The target is a plasmid stabilization protein from Burkholderiales.

Target sequence: MSFSLKVSPAVKQELEQAYNWYAERSDKAAQAFRDEVLAAFDLVAQHPDRFPLWDDLVRRCVLKHYPYSVYYSIDERVVNILAVGHNRRCAGYWKP

Starting minibinder sequence: MSIEEIFKELDKVVAKSKSKKAKKALKNAKKKFKKRGGKPYGGLSAYTAAKIIARLIKILASK

Here is the predicted structure of the unmutated complex.
Amino acid sequence: MSFSLKVSPAVKQELEQAYNWYAERSDKAAQAFRDEVLAAFDLVAQHPDRFPLWDDLVRRCVLKHYPYSVYYSIDERVVNILAVGHNRRCAGYWKP
Amino acid sequence: MSIEEIFKELDKVVAKSKSKKAKKALKNAKKKFKKRGGKPYGGLSAYTAAKIIARLIKILASK
């Protein structure tokens, strides 16, 4: 049995923003992005210890076809999704 | 909001918490970000990394 998954409102907002960015360019790309994110959430919930530590208590699952990563923590039997962030375009960072 | 403001908010949250894990995580995070001097952390901007770690610490503190 997989762990239960909690996704904060902040993460949902981040996902909506990323989805809309792709949707302005291609509906198919936006749908594929969403599907891959959901598949990554399922994989993390099924195998929470499989992905490498990004920090002491935070793990990172890198998406295969999109330049995004899922950052999460494990607490008892709950996986907390902490962020879904662009590998190179995290908010206000790469274009100084 | 600055990284310092993030950590000041976390100080208040963790001070109200009885979670030893949250207190330890905050102490370790402050040490790491001070050592990094505002440089990118784990492939992310220091600010974005601090936000992710703050979300973790708030969860730990809520227990």

All structures and binding changes described here are computed predictions, unconfirmed by measurement.

## Trial 1

The starting binder, our first incumbent, receives arginine in place of Lys32 and Lys63, glycine in place of Arg55 and valine in place of Ile59. On the target, these lysines pair with Asp55/Asp56 and Asp75/Glu76 respectively, the old arginine holds Glu14 and Leu82, and the isoleucine meets Asn80.

The variant behaves as a compromised binder in the prediction. Each new arginine keeps only part of the acidic pairing, and glycine gives up target Glu14. Lost salt bridges probably contribute.

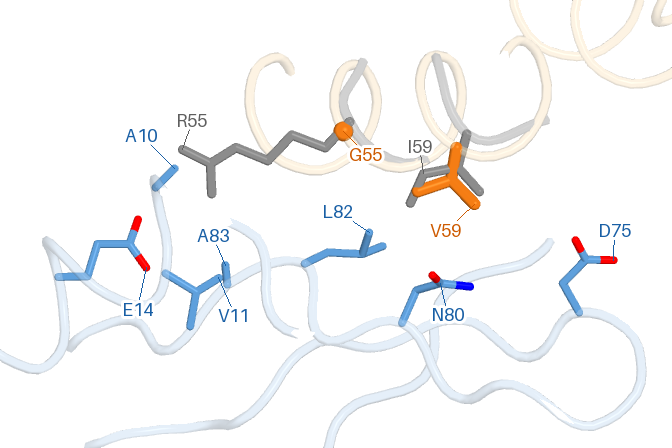
Glycine in place of Arg55 and valine in place of Ile59 near target Glu14, Asn80 and Leu82, with old side chains gray, new ones orange and target residues blue. Each close-up shows one of several predicted models, with close polar atoms joined by dashes; the description keeps to bonds found in a majority of the models.

## Trial 2

The binder takes serine in place of Ile52 and leucine in place of Ile53 and Ile59. Ile52, on helix 3, lies against target Trp54, Tyr71, Leu82 and Ala83; the others meet target Trp54 and Asn80 respectively.

This variant should bind far less tightly than the incumbent. Positions 52 and 53 leave target Trp54, the binder shifts, and its Tyr41 and Gly42 lose their hydrogen bonds. Serine is probably too small and polar for this hydrophobic patch.

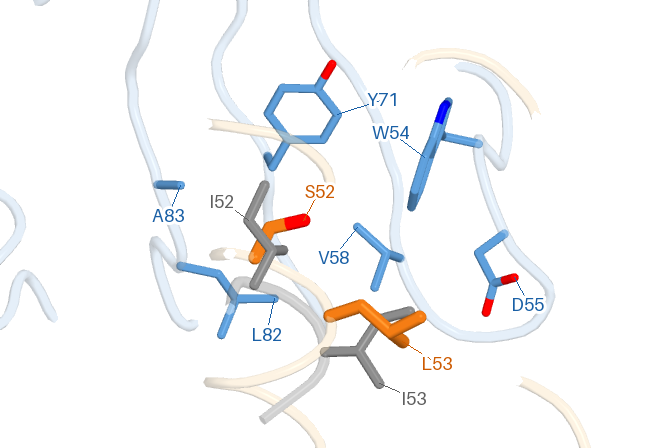
Serine in place of Ile52 and leucine in place of Ile53, near target Trp54 and Tyr71.

## Trial 3

The binder swaps are glutamine in place of Lys21 and Leu44, tyrosine in place of Ser45 and isoleucine in place of Leu56. Loop residue Leu44 touches target Trp54 and Tyr71, binder Lys21 and Leu56 share target Leu57, and the serine has no steady partner.

These swaps are expected to leave a much weaker binder. Both glutamines disengage, the pose moves, and binder Tyr41 loses its hold. Removing leucine from the aromatic rings may unseat the loop.

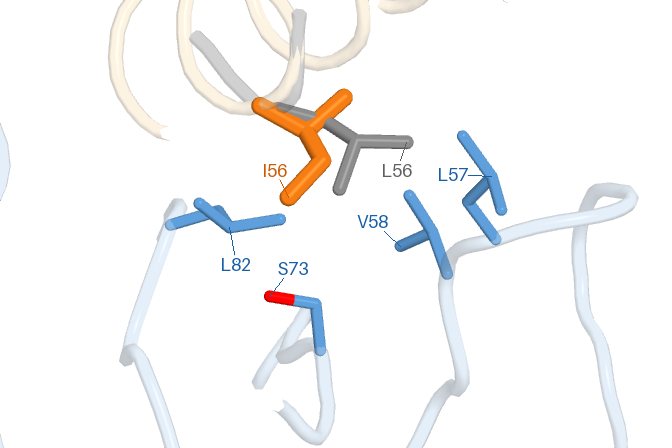
Isoleucine in place of Leu56, near target Leu57, Ser73 and Leu82.

## Trial 4

This binder has leucine in place of Lys32 and Ile52, and serine in place of Leu60. The old residues respectively pair with target Asp55 and Asp56, cover the hydrophobic patch and graze target Leu57.

Together, the swaps sharply reduce predicted binding. Binder Leu52 still covers the patch, but the salt bridges from position 32 vanish and Leu56 leaves target Val58. Lost charge and altered shape may both matter.

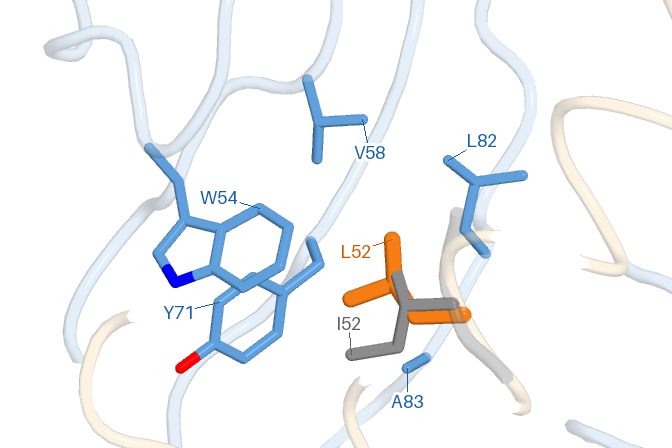
Leucine in place of Ile52, near target Trp54, Val58 and Tyr71.

## Trial 5

The binder receives valine in place of Lys32, lysine in place of Leu60 and arginine in place of Lys63. The original lysines pair with target acids, while the leucine brushes target Leu57.

According to the prediction, this makes the binder worse at holding the target. Positions 60 and 63 keep their partners, but valine cannot pair with target Asp55 and Asp56, which is the likeliest cost.

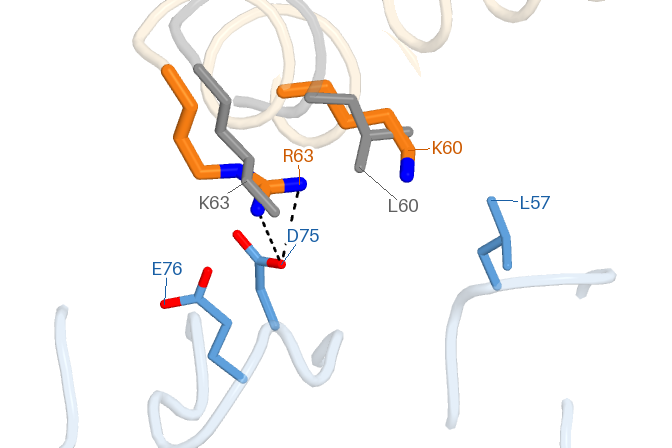
Arginine in place of Lys63 and lysine in place of Leu60, near target Leu57, Asp75 and Glu76.

## Trial 6

The binder swaps are arginine in place of Lys32, valine in place of Leu44 and Ile59, and methionine in place of Ile52. Leu44 and Ile52 share target Trp54 and Tyr71; the others reach target Asp55, Asp56 and Asn80.

The modelled binder greatly underperforms the incumbent. Its shorter Val44 hardly reaches the rings, Met52 misses target Leu82, and binder Ile53 leaves target Trp54. Hydrophobicity without the matching shape appears insufficient.

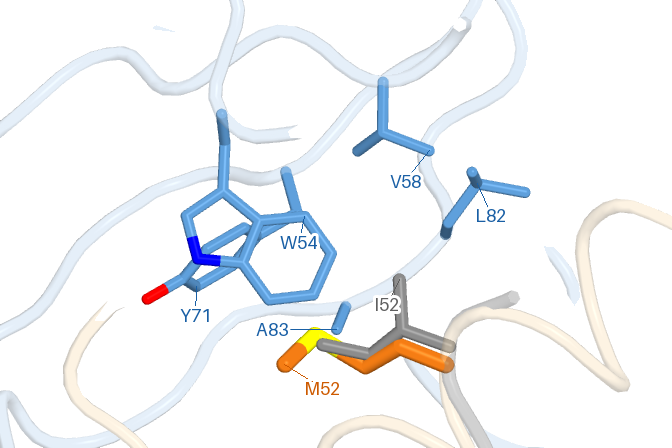
Methionine in place of Ile52, near target Trp54, Tyr71 and Leu82.

## Trial 7

The binder takes lysine in place of Gly42, arginine in place of Thr48 and glutamine in place of Lys63. The glycine backbone hydrogen-bonds to target Trp54, the threonine has no lasting contact, and the old lysine pairs with target Asp75 and Glu76.

In the prediction, the variant behaves as an improved binder, and it becomes the incumbent with all three swaps. Its Lys42 keeps the backbone bond, adds packing and hydrogen bonding to target Trp54, and pairs with target Asp55. Binder Arg48 bonds to the backbone of target His86 and Arg89. These additions plausibly outweigh the salt bridges lost at Gln63, which hydrogen-bonds to target Asp75.

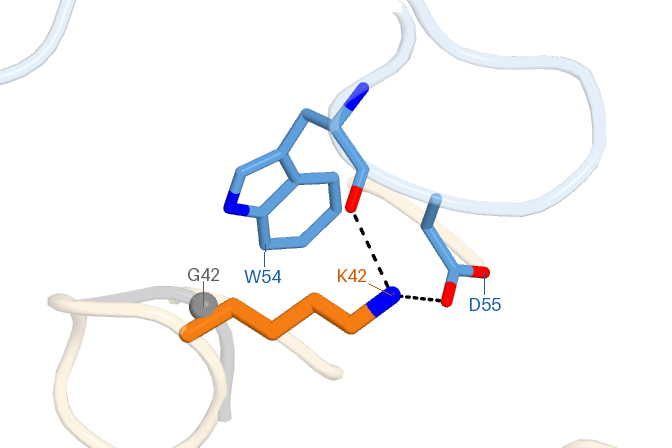
Lysine in place of Gly42, near target Trp54 and Asp55.

## Trial 8

The incumbent receives serine in place of Asn28 and Ile52, asparagine in place of Arg55 and tyrosine in place of Leu60. Asn28 and Leu60 only skim the target, whereas Ile52 covers the hydrophobic patch and Arg55 holds target Glu14 and Leu82.

The variant should bind far less tightly than the incumbent. No reliable placement emerges, so losing those two helix 3 anchors is only a plausible explanation.

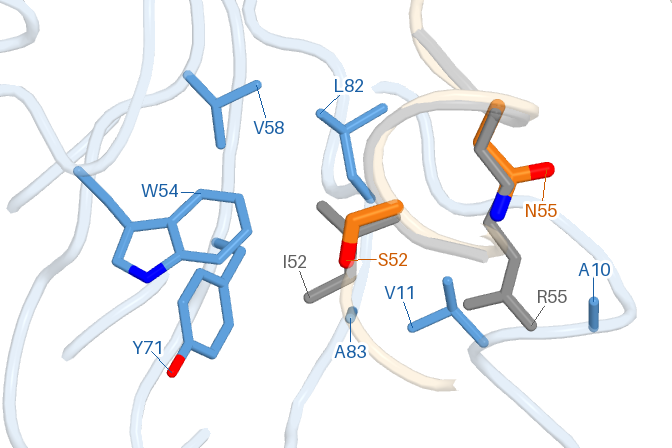
Serine in place of Ile52 and asparagine in place of Arg55, laid onto the incumbent's pose near target Trp54 and Leu82.

## Trial 9

This binder has tryptophan in place of Lys42, glutamine in place of Arg48 and glutamate in place of Gln63. The outgoing residues engage target Trp54/Asp55, His86/Arg89 and Asp75 respectively.

The swaps are predicted to leave a much weaker binder. Tryptophan retains only the bond from its own backbone, glutamine merely grazes target Cys90, and glutamate sits near target Asp75. Charge repulsion probably compounds the lost polar contacts.

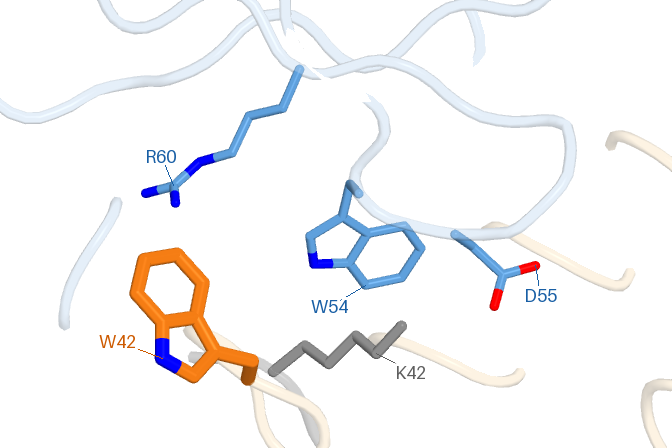
Tryptophan in place of Lys42, near target Trp54, Asp55 and Arg60.

## Trial 10

The binder swaps are aspartate in place of Asn28, glutamine in place of Leu44, leucine in place of Ile52 and valine in place of Ile53. The asparagine skims target Asp56; the others all lean on target Trp54.

This combination greatly reduces computed binding. Positions 44 and 53 disengage, the binder shifts, and its Tyr41 and Lys42 lose hydrogen bonds. New salt bridges from its Lys21 apparently cannot replace the packing around target Trp54.

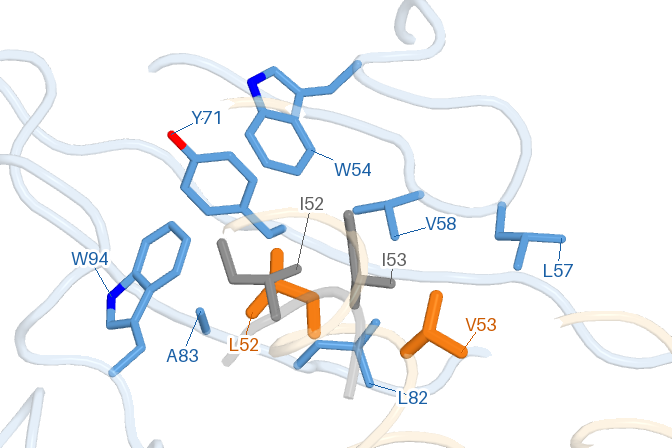
Leucine in place of Ile52 and valine in place of Ile53, near target Trp54, Tyr71 and Trp94.

## Trial 11

The binder takes leucine in place of Lys39, lysine in place of Arg48, phenylalanine in place of Ile53 and threonine in place of Arg55. Lys39 has no steady partner; the others contact target His86/Arg89, Trp54 and Glu14/Leu82 respectively.

According to the prediction, the binder is about as good at holding the target, so the incumbent stays. Lys48 takes over the salt bridge to target Glu14, and the phenylalanine spans target Trp54 and Asp55. These gains may offset the lost arginine contacts and the lost packing of binder Leu56.

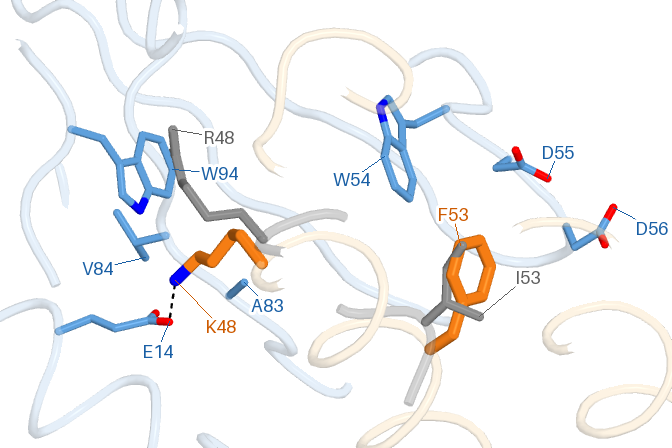
Lysine in place of Arg48 and phenylalanine in place of Ile53, near target Glu14, Trp54 and Asp55.

## Trial 12

The binder receives lysine in place of Leu44 and tyrosine in place of Arg48 and Leu56. The originals meet target Trp54/Tyr71, His86/Arg89 and Leu57/Val58 respectively.

The modelled binder falls far short of the incumbent. Its Lys44 and Tyr56 keep their partners and add others, but Tyr48 loses the hydrogen bonds and Ile53 leaves target Trp54. The contacts do not readily explain so large a drop, though burying lysine's charge may be costly.

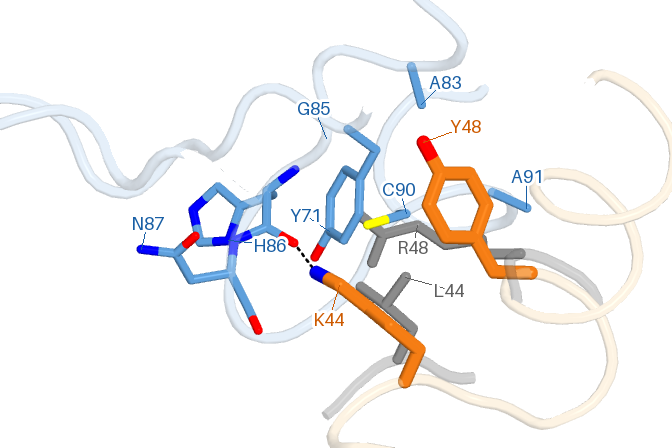
Lysine in place of Leu44 and tyrosine in place of Arg48, near target Tyr71, His86 and Cys90.

## Trial 13

This binder has glutamate in place of Lys32, tryptophan in place of Arg36, proline in place of Ser45 and leucine in place of Arg55. Arg36 has no steady partner, Ser45 brushes the target loop around Cys90, and binder Lys32 and Arg55 pair with target Asp55 and Glu14 respectively.

The variant is predicted to behave as a compromised binder. Proline settles against target Arg89 and Cys90, but both salt bridges disappear, probably costing more than that packing returns.

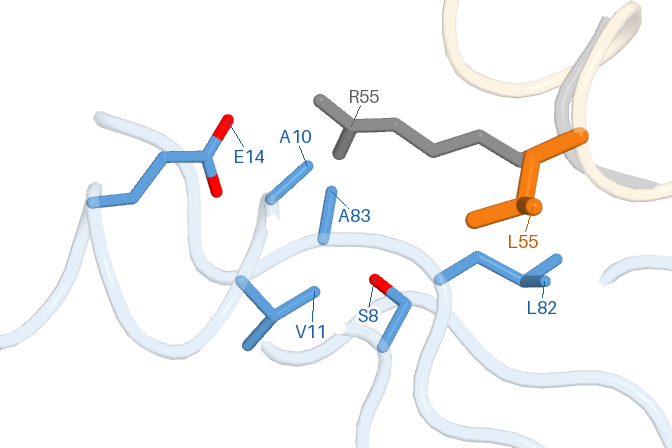
Leucine in place of Arg55, near target Glu14 and Leu82.

## Trial 14

The binder swaps are lysine in place of Arg48 and Leu60, and leucine in place of Arg55. The arginines hold target His86/Arg89 and Glu14/Leu82, while the old leucine grazes target Leu57.

This variant should bind less tightly than the incumbent. Its Lys48 pairs with target Glu14 as in trial 11, so that bridge does not guarantee compensation. The earlier trial's phenylalanine may have helped, although other swaps differ too.

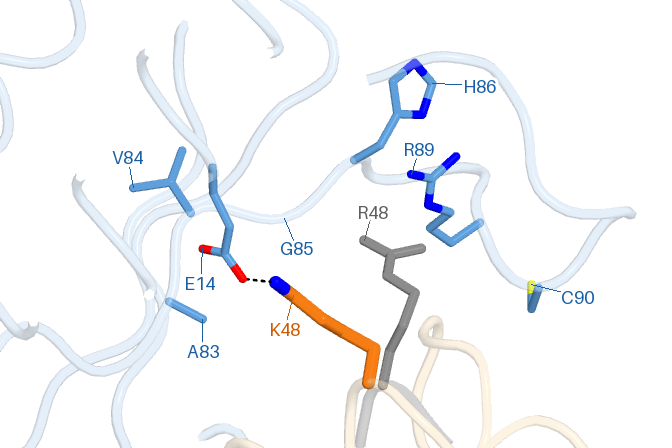
Lysine in place of Arg48, near target Glu14, His86 and Arg89.

## Trial 15

The binder takes glutamate in place of Ile52, glutamine in place of Arg55 and tryptophan in place of Ile59. These helix 3 positions meet the hydrophobic patch and target Glu14 and Asn80.

The swaps are expected to leave a far weaker binder. It cannot be placed with confidence, but a carboxylate facing the nonpolar patch is a likely liability.

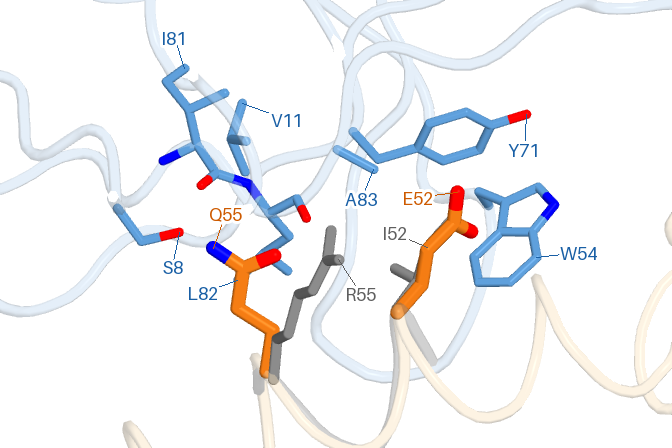
Glutamate in place of Ile52 and glutamine in place of Arg55, laid onto the incumbent's pose near target Tyr71 and Leu82.

## Trial 16

The binder receives tyrosine in place of Lys42, aspartate in place of Ser45, valine in place of Arg48 and glutamine in place of Leu56. The lysine holds target Trp54 and Asp55, the serine and arginine meet the target's Arg89 loop, and the leucine covers target Leu57 and Val58.

In this binder, the swaps reduce predicted binding. Aspartate gains a backbone bond to target Arg89 and glutamine bonds to target Ser73, yet losing lysine's salt bridge and arginine's hydrogen bonds seems to weigh more.

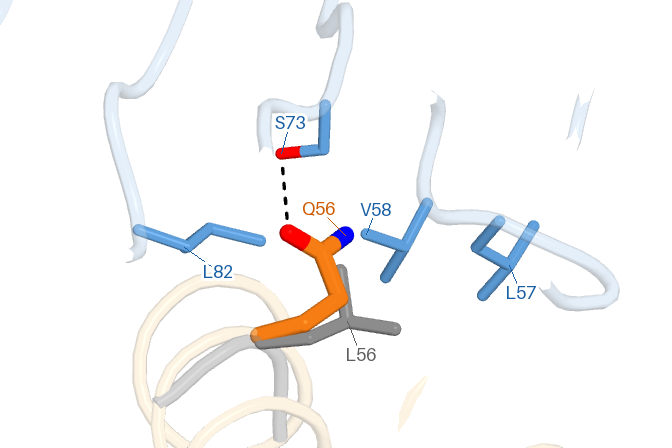
Glutamine in place of Leu56, near target Leu57, Val58 and Ser73.

## Trial 17

This binder has asparagine in place of Lys32, alanine in place of Gly43 and lysine in place of Ile59. The originals respectively pair with target Asp55, graze target Asn87 and rest against target Asn80.

According to the prediction, this makes the binder much worse at holding the target. With no dependable pose, contacts cannot explain why. Besides the lost charge at position 32, the loop may need glycine's backbone freedom.

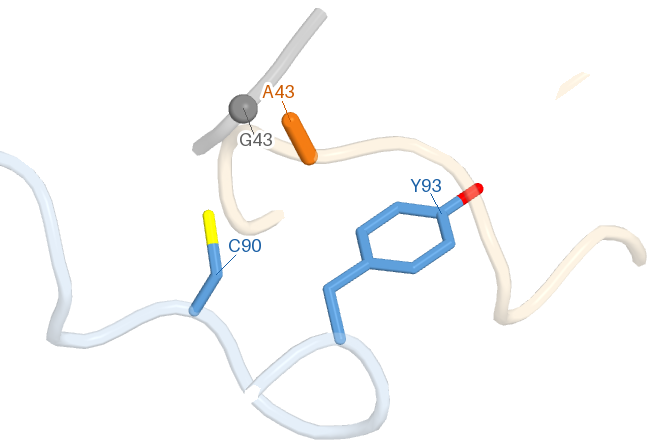
Alanine in place of Gly43, laid onto the incumbent's pose near target Cys90 and Tyr93.

## Trial 18

The binder swaps are leucine in place of Tyr41, aspartate in place of Arg48, isoleucine in place of Ala49 and histidine in place of Ile52. The arginine bonds to the target backbone, and the others surround target Trp54.

The binder is predicted to underperform the incumbent severely. Its placement is uncertain, possibly because so much of the surface fitting target Trp54 changes at once.

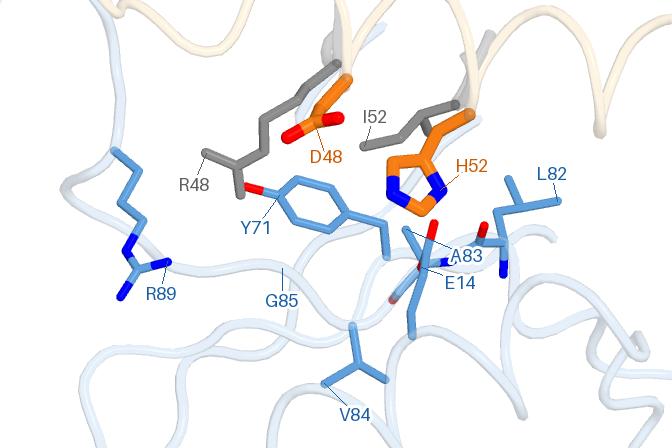
Histidine in place of Ile52 and aspartate in place of Arg48, laid onto the incumbent's pose near target Glu14 and Tyr71.

## Trial 19

The binder takes valine in place of Ile3, lysine in place of Gly37, glutamate in place of Pro40 and glutamine in place of Tyr47. These lie in helix 1, the loop and helix 3, and none steadily touches the target.

The variant behaves as an improved binder in the prediction, and all four swaps are kept. Only Glu40 gains a contact, resting against target Arg89. Their opposite charges may help, but no salt bridge is modelled, and the contacts leave the gain largely unexplained.

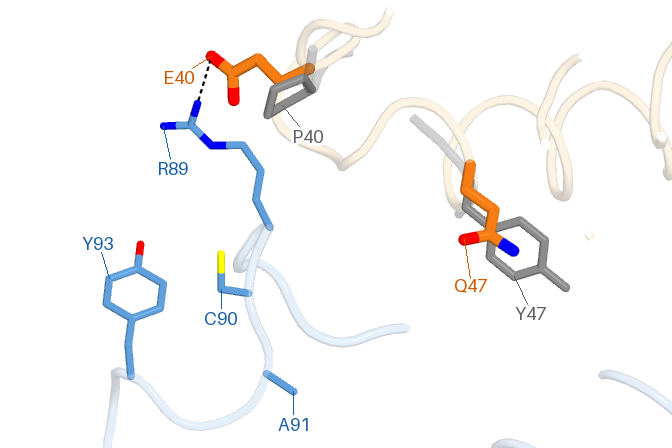
Glutamate in place of Pro40 and glutamine in place of Tyr47, near target Arg89 and Cys90.

## What the target wants

The best predicted design overall combines the swaps of trials 7 and 19: MSVEEIFKELDKVVAKSKSKKAKKALKNAKKKFKKRKGKEYKGLSAQRAAKIIARLIKILASQ

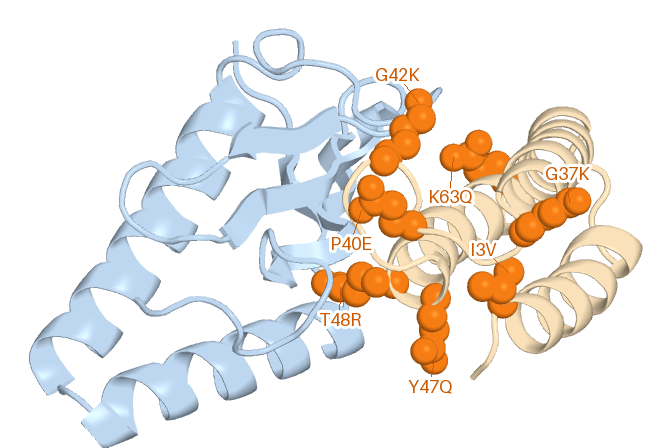
The final complex, with the target pale blue, the binder pale orange and side chains that differ from the start as orange spheres.

The predictions favor a closely fitted hydrophobic surface over target Trp54, Tyr71 and Leu82. Binder Tyr41, Leu44, Ala49, Ile52 and Ile53 supply it, with Leu56 and Ile59 extending the packing. Every trial replacing Leu44 or Ile52 fares far worse, whereas phenylalanine at 53 is tolerated in one combination.

Around this core, they favor positive side chains facing acids: binder Lys32 and Lys42 at target Asp55, and binder Arg55 at target Glu14. Neutral glutamine serves at position 63, and glutamate at 40 is compatible with target Arg89. Binder Arg48 arrives with a predicted gain but is not among the final design's main contacts, so its role is less certain.

The predictions disfavor shrinking, reshaping or adding polarity at positions 44 and 52, abandoning the salt bridges to target Asp55 and Glu14, and placing an acid beside target Asp75. Because every trial combines swaps, each single-position preference remains an inference.